# Minibinder design review: glyoxalase/bleomycin resistance protein/dioxygenase

Target, glyoxalase/bleomycin resistance protein/dioxygenase: MPPHEKLNYVEFPCKDLAATKSFFQDAFGWTFVDYGPQYSAFADEGLDGGFFQSDQAATTATGSALLVFYSQKLEETQKKVESAGGTIIKPIFSFPGGRRFQFTEPSGNEFAVWSDQ

Starting minibinder: NNKGHSEKELEEGLKAYERKIQQARFAISRLKEYLAAAGTGEKAEAYKENIKDLKQMMKDTTIAYEDEYVN

In silico complex, binder last:
């Protein structure tokens, strides 16, 4: 039974489900279950979630929440993101306690990766 | 359970079942929004068929879960 009143699931719009699935599989080893041609779901990646077919994208410029991965090897993760077809929109920058970069995946949804290493 | 599952295996089986039903229901909810927006036509009929297929998948999933972990 899911924990009462805790965050449990996240949904993202997705312009190109096939490209987005391939990106997360290649960059982060995610696996997906398809629920028809309009919805693909993932699980156990910090939260469970789904991508639904849409012409919109989730970006900070449009006021969407920014989801942030953690990596112990930030430069290596950035290379994996680039190699998988992601676009670096904010290069690695420093802040007290860590470093971060931001990217969009092939459907234009924006994410970040941070490290304390 | 008559198939010899451990308590941990029964918990994991239930969790996987509930997750699949939850994900299918979220997908159906999005399709119902698409159907309402499309009104009528080829897209609307495709959305109706996709909803039907997902409801059948939920039924099949429930039967499989019950056969493996309940009956």
């Amino acid at each position: 039974m899911p924990p009462h009143e805790k965050l449990n699931y996240v949904e993202f719009p997705c312009k190109d489900l096939a490209a987005t699935k391939s990106f997360f599989q290649d960059a982060f080893g995610w696996t997906f279950v398809d629920y028809g041609p309009q919805y693909s779901a993932f699980a156990d990646e910090g939260l469970d979630g789904g991508f639904f077919q849409s012409d919109q994208a989730a970006t900070t410029a449009t006021g969407s929440a920014l989801l942030v991965f953690y990596s112990q090897k930030l430069e290596e993760t950035q290379k994996k993101v680039e190699s998988a077809g992601g676009t670096i929109i904010k290069p690695i920058f420093s802040f007290p306690g860590g470093r971060r970069f931001q990217f969009t995946e092939p459907s234009g949804n924006e994410f970040a990766v941070w490290s304390d290493q | 359970n008559n198939k010899g599952h451990s308590e941990k295996e029964l918990e994991e089986g239930l969790k996987a079942y509930e997750r699949k039903i939850q994900q299918a229901r979220f997908a159906i909810s999005r399709l119902k929004e698409y159907l309402a927006a499309a009104g009528t036509g080829e897209k609307a009929e495709a959305y109706k068929e996709n909803i039907k297929d997902l409801k059948q998948m939920m039924k099949d999933t429930t039967i499989a879960y019950e056969d493996e972990y309940v009956n």

All structures and outcomes here are a model's predictions, plausible but untested by experiment.

## Helix 1 along the target's aromatic and acidic surface

The first candidate carried Leu31→Phe in the binder's helix 1, and the modelled interface deteriorated. Both side chains rested against target Gln38, and binder Gln23 gained a hydrogen bond to the backbone of target Phe42, so the contacts did not explain the decline. The starting design remained the current lead.

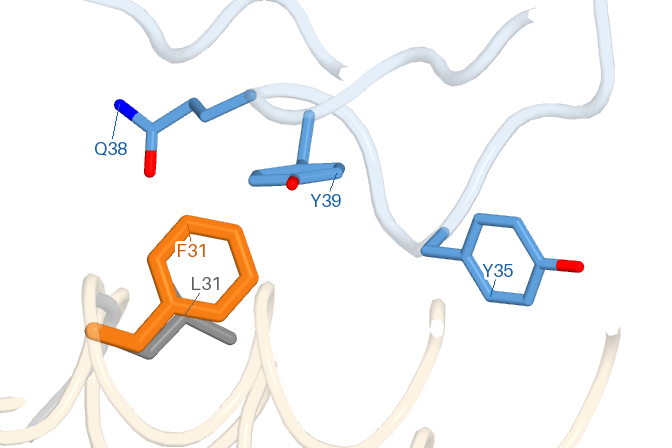
Binder Leu31→Phe beside target Tyr35, Gln38 and Tyr39, with the old side chain gray, the new one orange and target residues blue. In every panel, a dashed line is a polar contact in that particular model; a bond that most other predictions lack is treated as absent in the text.

Arg19→Asn and Gln22→Phe together were computed to be strongly unfavorable. Arg19 had formed salt bridges with target Asp44 and Asp48, which the short, neutral asparagine could not replace. Gln22 had hydrogen-bonded to target Asn8 and lain against Tyr9, whereas phenylalanine only grazed target Pro2. The lost charge pairing probably mattered, although the mutations' effects could not be separated.

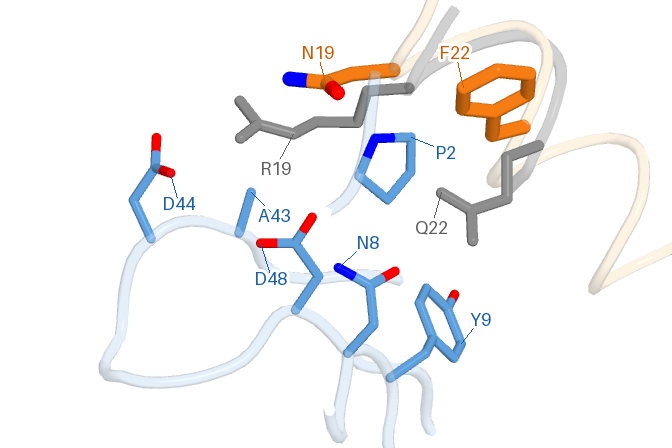
Binder Arg19→Asn and Gln22→Phe with target Pro2, Asn8, Tyr9, Asp44 and Asp48.

With Ala27→Lys, the modelled interface deteriorated sharply. Alanine's methyl group had nestled against target Tyr35 and Tyr39, while the lysine could not be placed reliably. A long, charged side chain probably had no room against those rings.

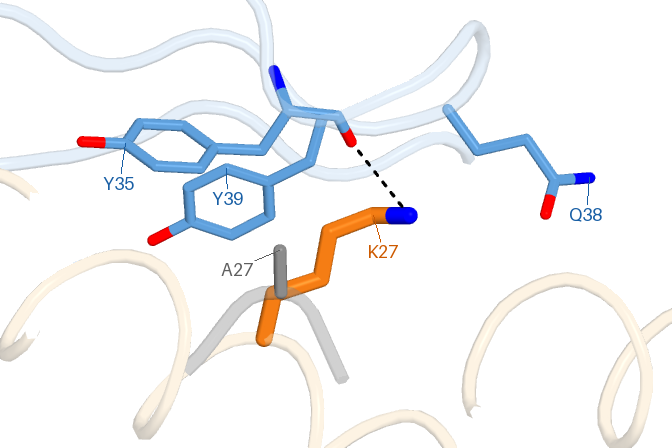
Binder Ala27→Lys with target Tyr35, Gln38 and Tyr39.

Gln23→Glu left the modelled interface essentially unchanged. Glutamate, nearly identical in shape, kept the packing against target Tyr9, Tyr35 and Ala41 and the hydrogen bond to Tyr35, although binder Gln22 lost its bond to target Asn8. The charge appeared to be tolerated, but the mutation was not kept.

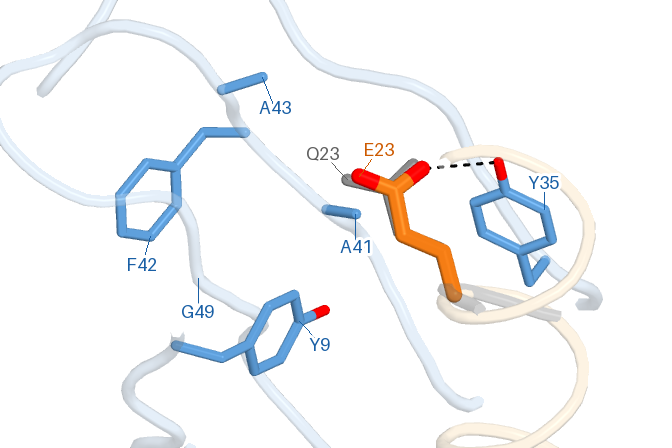
Binder Gln23→Glu among target Tyr9, Tyr35, Ala41 and Phe42.

Arg30→Val was computed to be about neutral and was not carried forward. Valine gave up the salt bridge to target Glu11 but still touched target Tyr39 and Phe52. This suggested that covering the rings counted for more here than pairing charges.

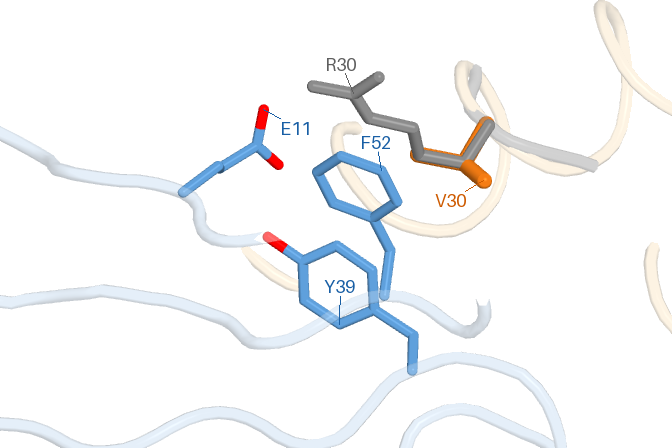
Binder Arg30→Val near target Glu11, Tyr39 and Phe52.

Ala24→Gly made little difference to the modelled interface, and the current lead stood. Glycine scarcely reached target Tyr35, which alanine had packed against, and binder Lys20 also lost its contact with that residue. New hydrogen bonds, from binder Gln23 to the target's Phe42 backbone and from binder Asn50 to target Gln38, may have compensated.

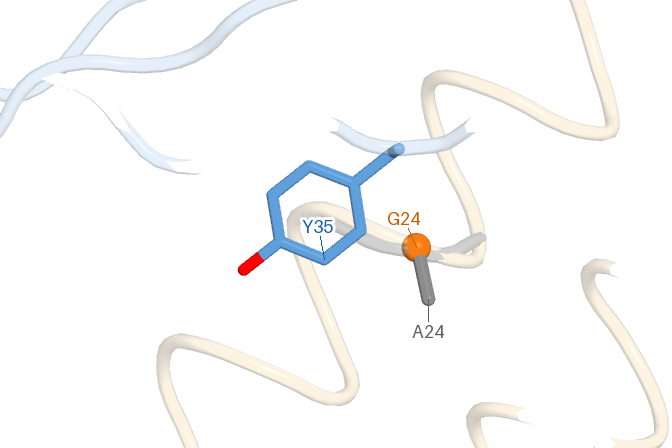
Binder Ala24→Gly beside target Tyr35.

The candidate with Ala27→Phe was computed to be highly unfavorable. Where alanine had fitted against target Tyr35 and Tyr39, the model found no dependable position for phenylalanine. Aromatic rings often pack well together, but the helix probably lay too close to admit another.

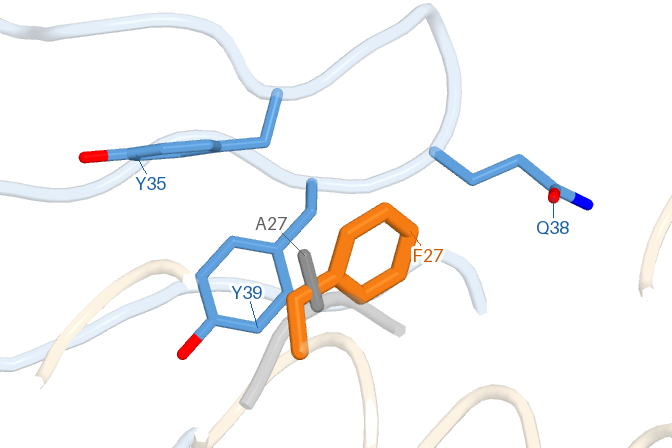
Binder Ala27→Phe with target Tyr35, Gln38 and Tyr39.

Ala27→Met made the modelled interface deteriorate severely. Methionine touched target Gln38 and Tyr39 but lost alanine's contact with Tyr35. Binder Arg30 also came away from target Tyr39, and binder Tyr34 from target Gln38, suggesting that even flexible bulk disturbed the neighboring packing.

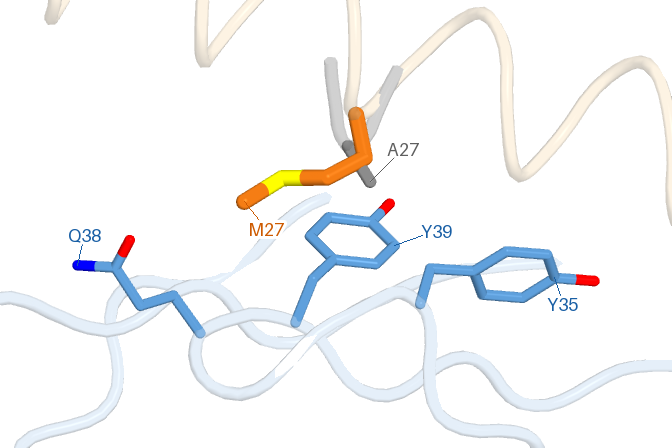
Binder Ala27→Met with target Tyr35, Gln38 and Tyr39.

## Helix 2 and the early turns of helix 1

Leu54→Pro, in helix 2, left the modelled interface about level and was not adopted. Proline kept leucine's contact with target Tyr35. Among other shifts, binder Lys43 gained a salt bridge to target Asp55, while binder Arg30 and Tyr34 lost packing against target Tyr39 and Gln38, respectively. Proline usually disrupts helices, so this apparent tolerance deserved caution.

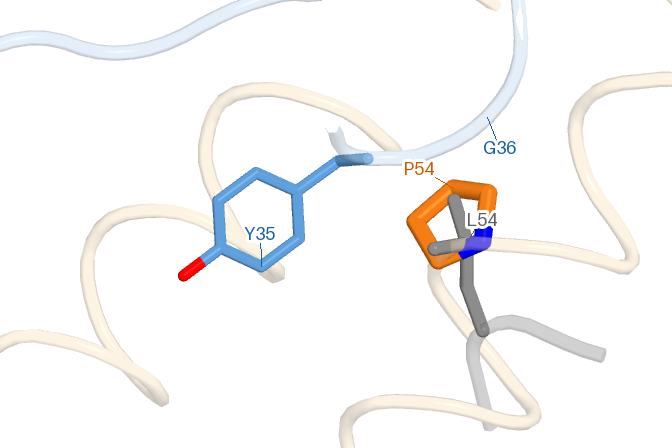
Binder Leu54→Pro near target Tyr35 and Gly36.

Back on helix 1, Arg19→Met was computed to be unfavorable. Methionine preserved the contact with target Ala43 and lay against Asp48, but the salt bridges to target Asp44 and Asp48 were gone. As with asparagine earlier, the likely reading was that this acidic patch preferred a positive charge, for which length alone was no substitute.

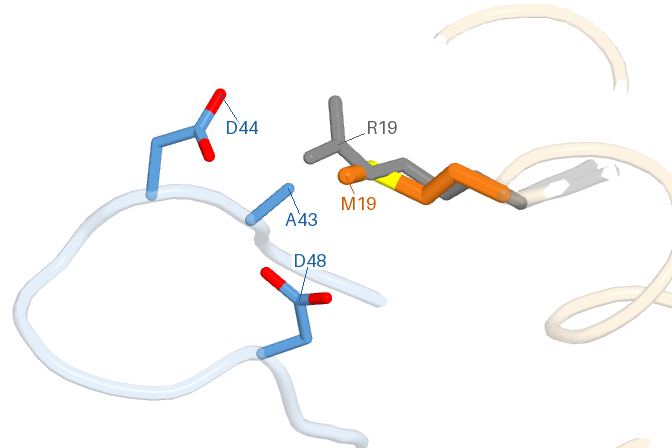
Binder Arg19→Met beside target Ala43, Asp44 and Asp48.

When Gln22→Met was combined with Glu49→Gln in helix 2, the modelled interface improved, and this candidate became the current lead. Met22 gave up the hydrogen bond to target Asn8 but stayed against Tyr9, and binder Gln23 gained its bond to the target's Phe42 backbone. Binder position 49 made no lasting contact with the target in either form. Methionine may have suited the tyrosine ring, or removing a negative charge may have helped; neither mutation was tested alone.

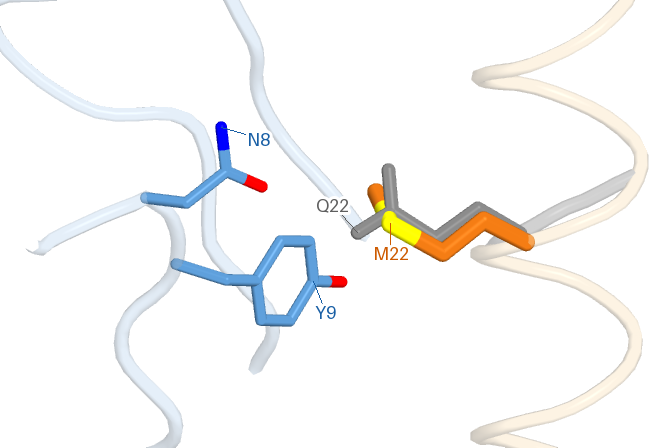
Binder Gln22→Met beside target Asn8 and Tyr9.

## Helix 1 around target Tyr35 and Gln38

After Ala24→Val, the modelled interface deteriorated markedly relative to the new lead. Valine still touched target Tyr35, but neighboring binder Gln23 lost its packing against target Tyr9 and its bond to the Phe42 backbone. Since glycine had been tolerated, the likely problem was branched bulk in a tight space.

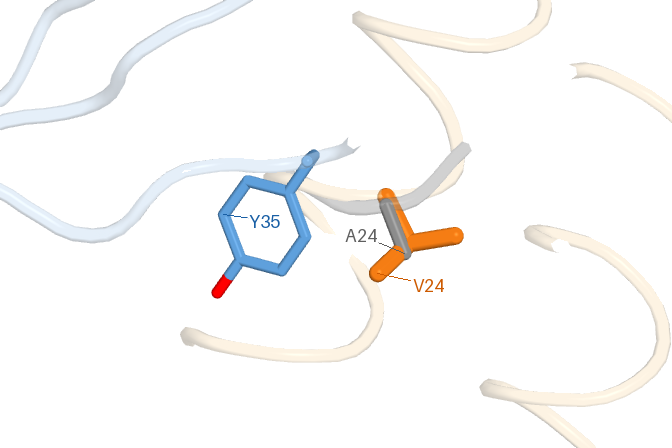
Binder Ala24→Val beside target Tyr35.

Pairing Gln23→His with Ala24→Leu was computed to be very unfavorable. Histidine kept the packing against target Tyr9, Tyr35 and Ala41, but exchanged the hydrogen bonds to Tyr35 and the Phe42 backbone for a bond to target Asp48. Leu24 stayed on target Tyr35, while binder Phe26 and Tyr34 lost contact with target Tyr39 and Gln38, respectively. Crowding at position 24 would fit the valine result, though histidine may have contributed.

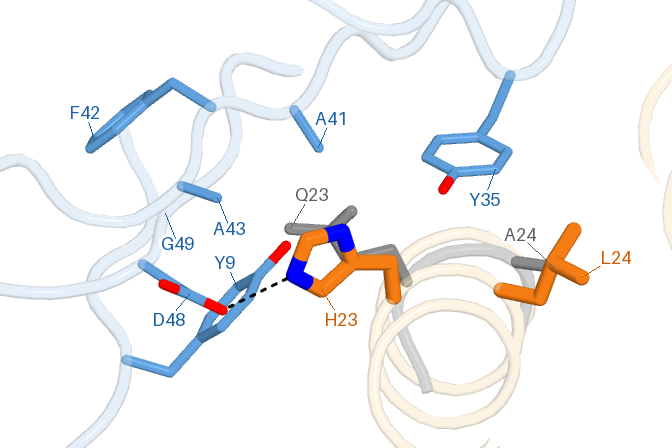
Binder Gln23→His and Ala24→Leu among target Tyr9, Tyr35, Ala41, Phe42 and Asp48.

Farther along the helix, Tyr34→Met was computed to be favorable and joined the current lead. Tyrosine had touched target Gln38 and hydrogen-bonded to the backbone of target Gln53; methionine packed against both residues. A flexible, nonpolar side chain may have fitted this surface well enough to outweigh losing that bond and binder Phe26's contact with target Tyr39.

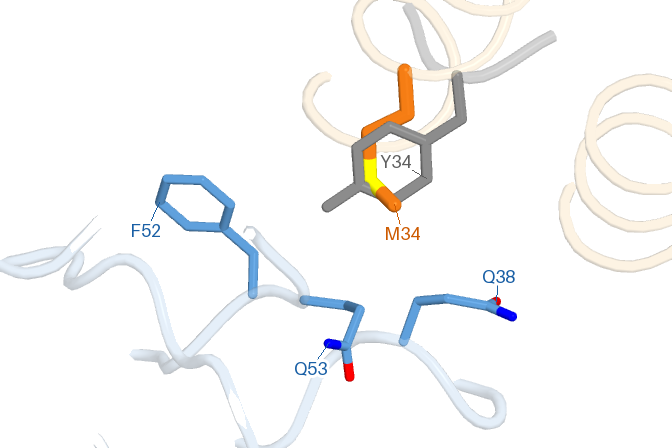
Binder Tyr34→Met with target Gln38, Phe52 and Gln53.

A candidate combined Gln23→Asn with Ala27→Val, and the modelled interface deteriorated. The shorter asparagine held on to target Tyr35 but no longer reached Tyr9, Ala41 or the Phe42 backbone. Valine retained alanine's contacts with target Tyr35 and Tyr39, and helix 2 gained polar contacts through Lys43 and Asn50. Lost reach at position 23, added bulk at 27, or both could have been responsible.

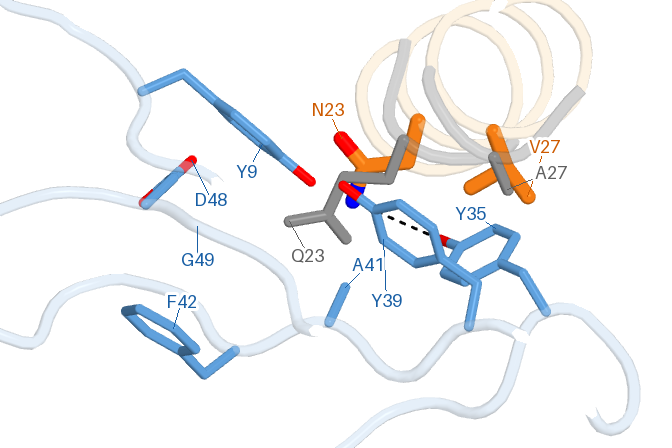
Binder Gln23→Asn and Ala27→Val among target Tyr9, Tyr35, Tyr39, Ala41 and Phe42.

With Leu31→Tyr, the modelled interface improved, and the mutation was kept. Leucine had simply rested on target Gln38, whereas tyrosine packed against Gly36 and Gln38 and hydrogen-bonded to the target backbone at Tyr35 and Gln38. Binder Tyr47 and Asn50 gave up their contacts with target Gln38. The earlier decline with phenylalanine pointed to the hydroxyl as the useful feature, although that mutation had been made in a different background.

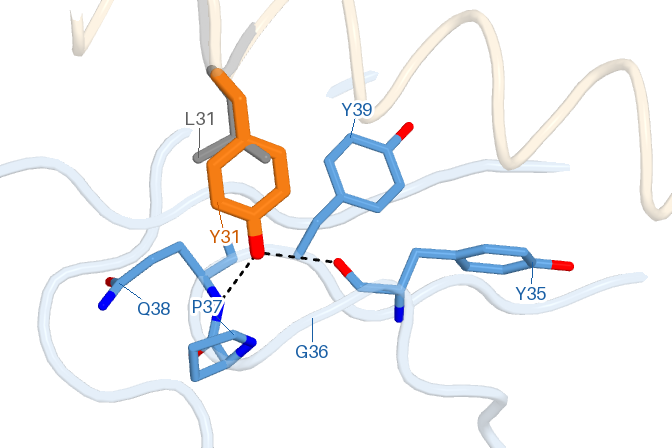
Binder Leu31→Tyr beside target Tyr35, Gly36, Pro37, Gln38 and Tyr39.

## The whole interface

The best design overall carried Gln22→Met, Leu31→Tyr, Tyr34→Met and Glu49→Gln. Its modelled interface was greatly improved over the start and was predicted with confidence.

Final design: NNKGHSEKELEEGLKAYERKIMQARFAISRYKEMLAAAGTGEKAEAYKQNIKDLKQMMKDTTIAYEDEYVN

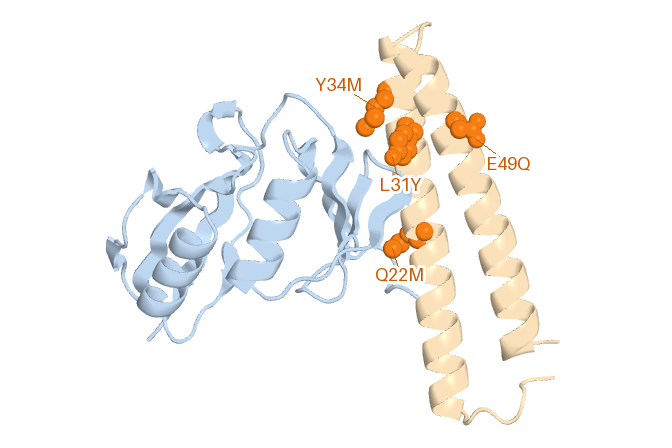
The final complex, with the target pale blue, the binder pale orange and side chains that differ from the start as orange spheres.

The predictions favored a helix lying close against target Tyr9, Tyr35 and Tyr39, supported from helix 2 by binder Asn50, Leu54 and Met57. On helix 1, they favored arginine at position 19, facing target Asp44 and Asp48, and a polar side chain of glutamine's reach at 23, where glutamate also served. Binder positions 24 and 27 did best when small, with alanine or glycine at 24 and alanine at 27.

Farther along, the preferred residues were tyrosine at 31, bonding to the target backbone, and methionine at 34, against target Gln38, Phe52 and Gln53. Position 30 accepted arginine or valine, each covering target Tyr39 and Phe52, while binder Met22 and Gln49 were supported only as a pair. The changes the predictions argued against were removing the charge at 19, placing phenylalanine at 31 and, above all, adding bulk at 24 or 27.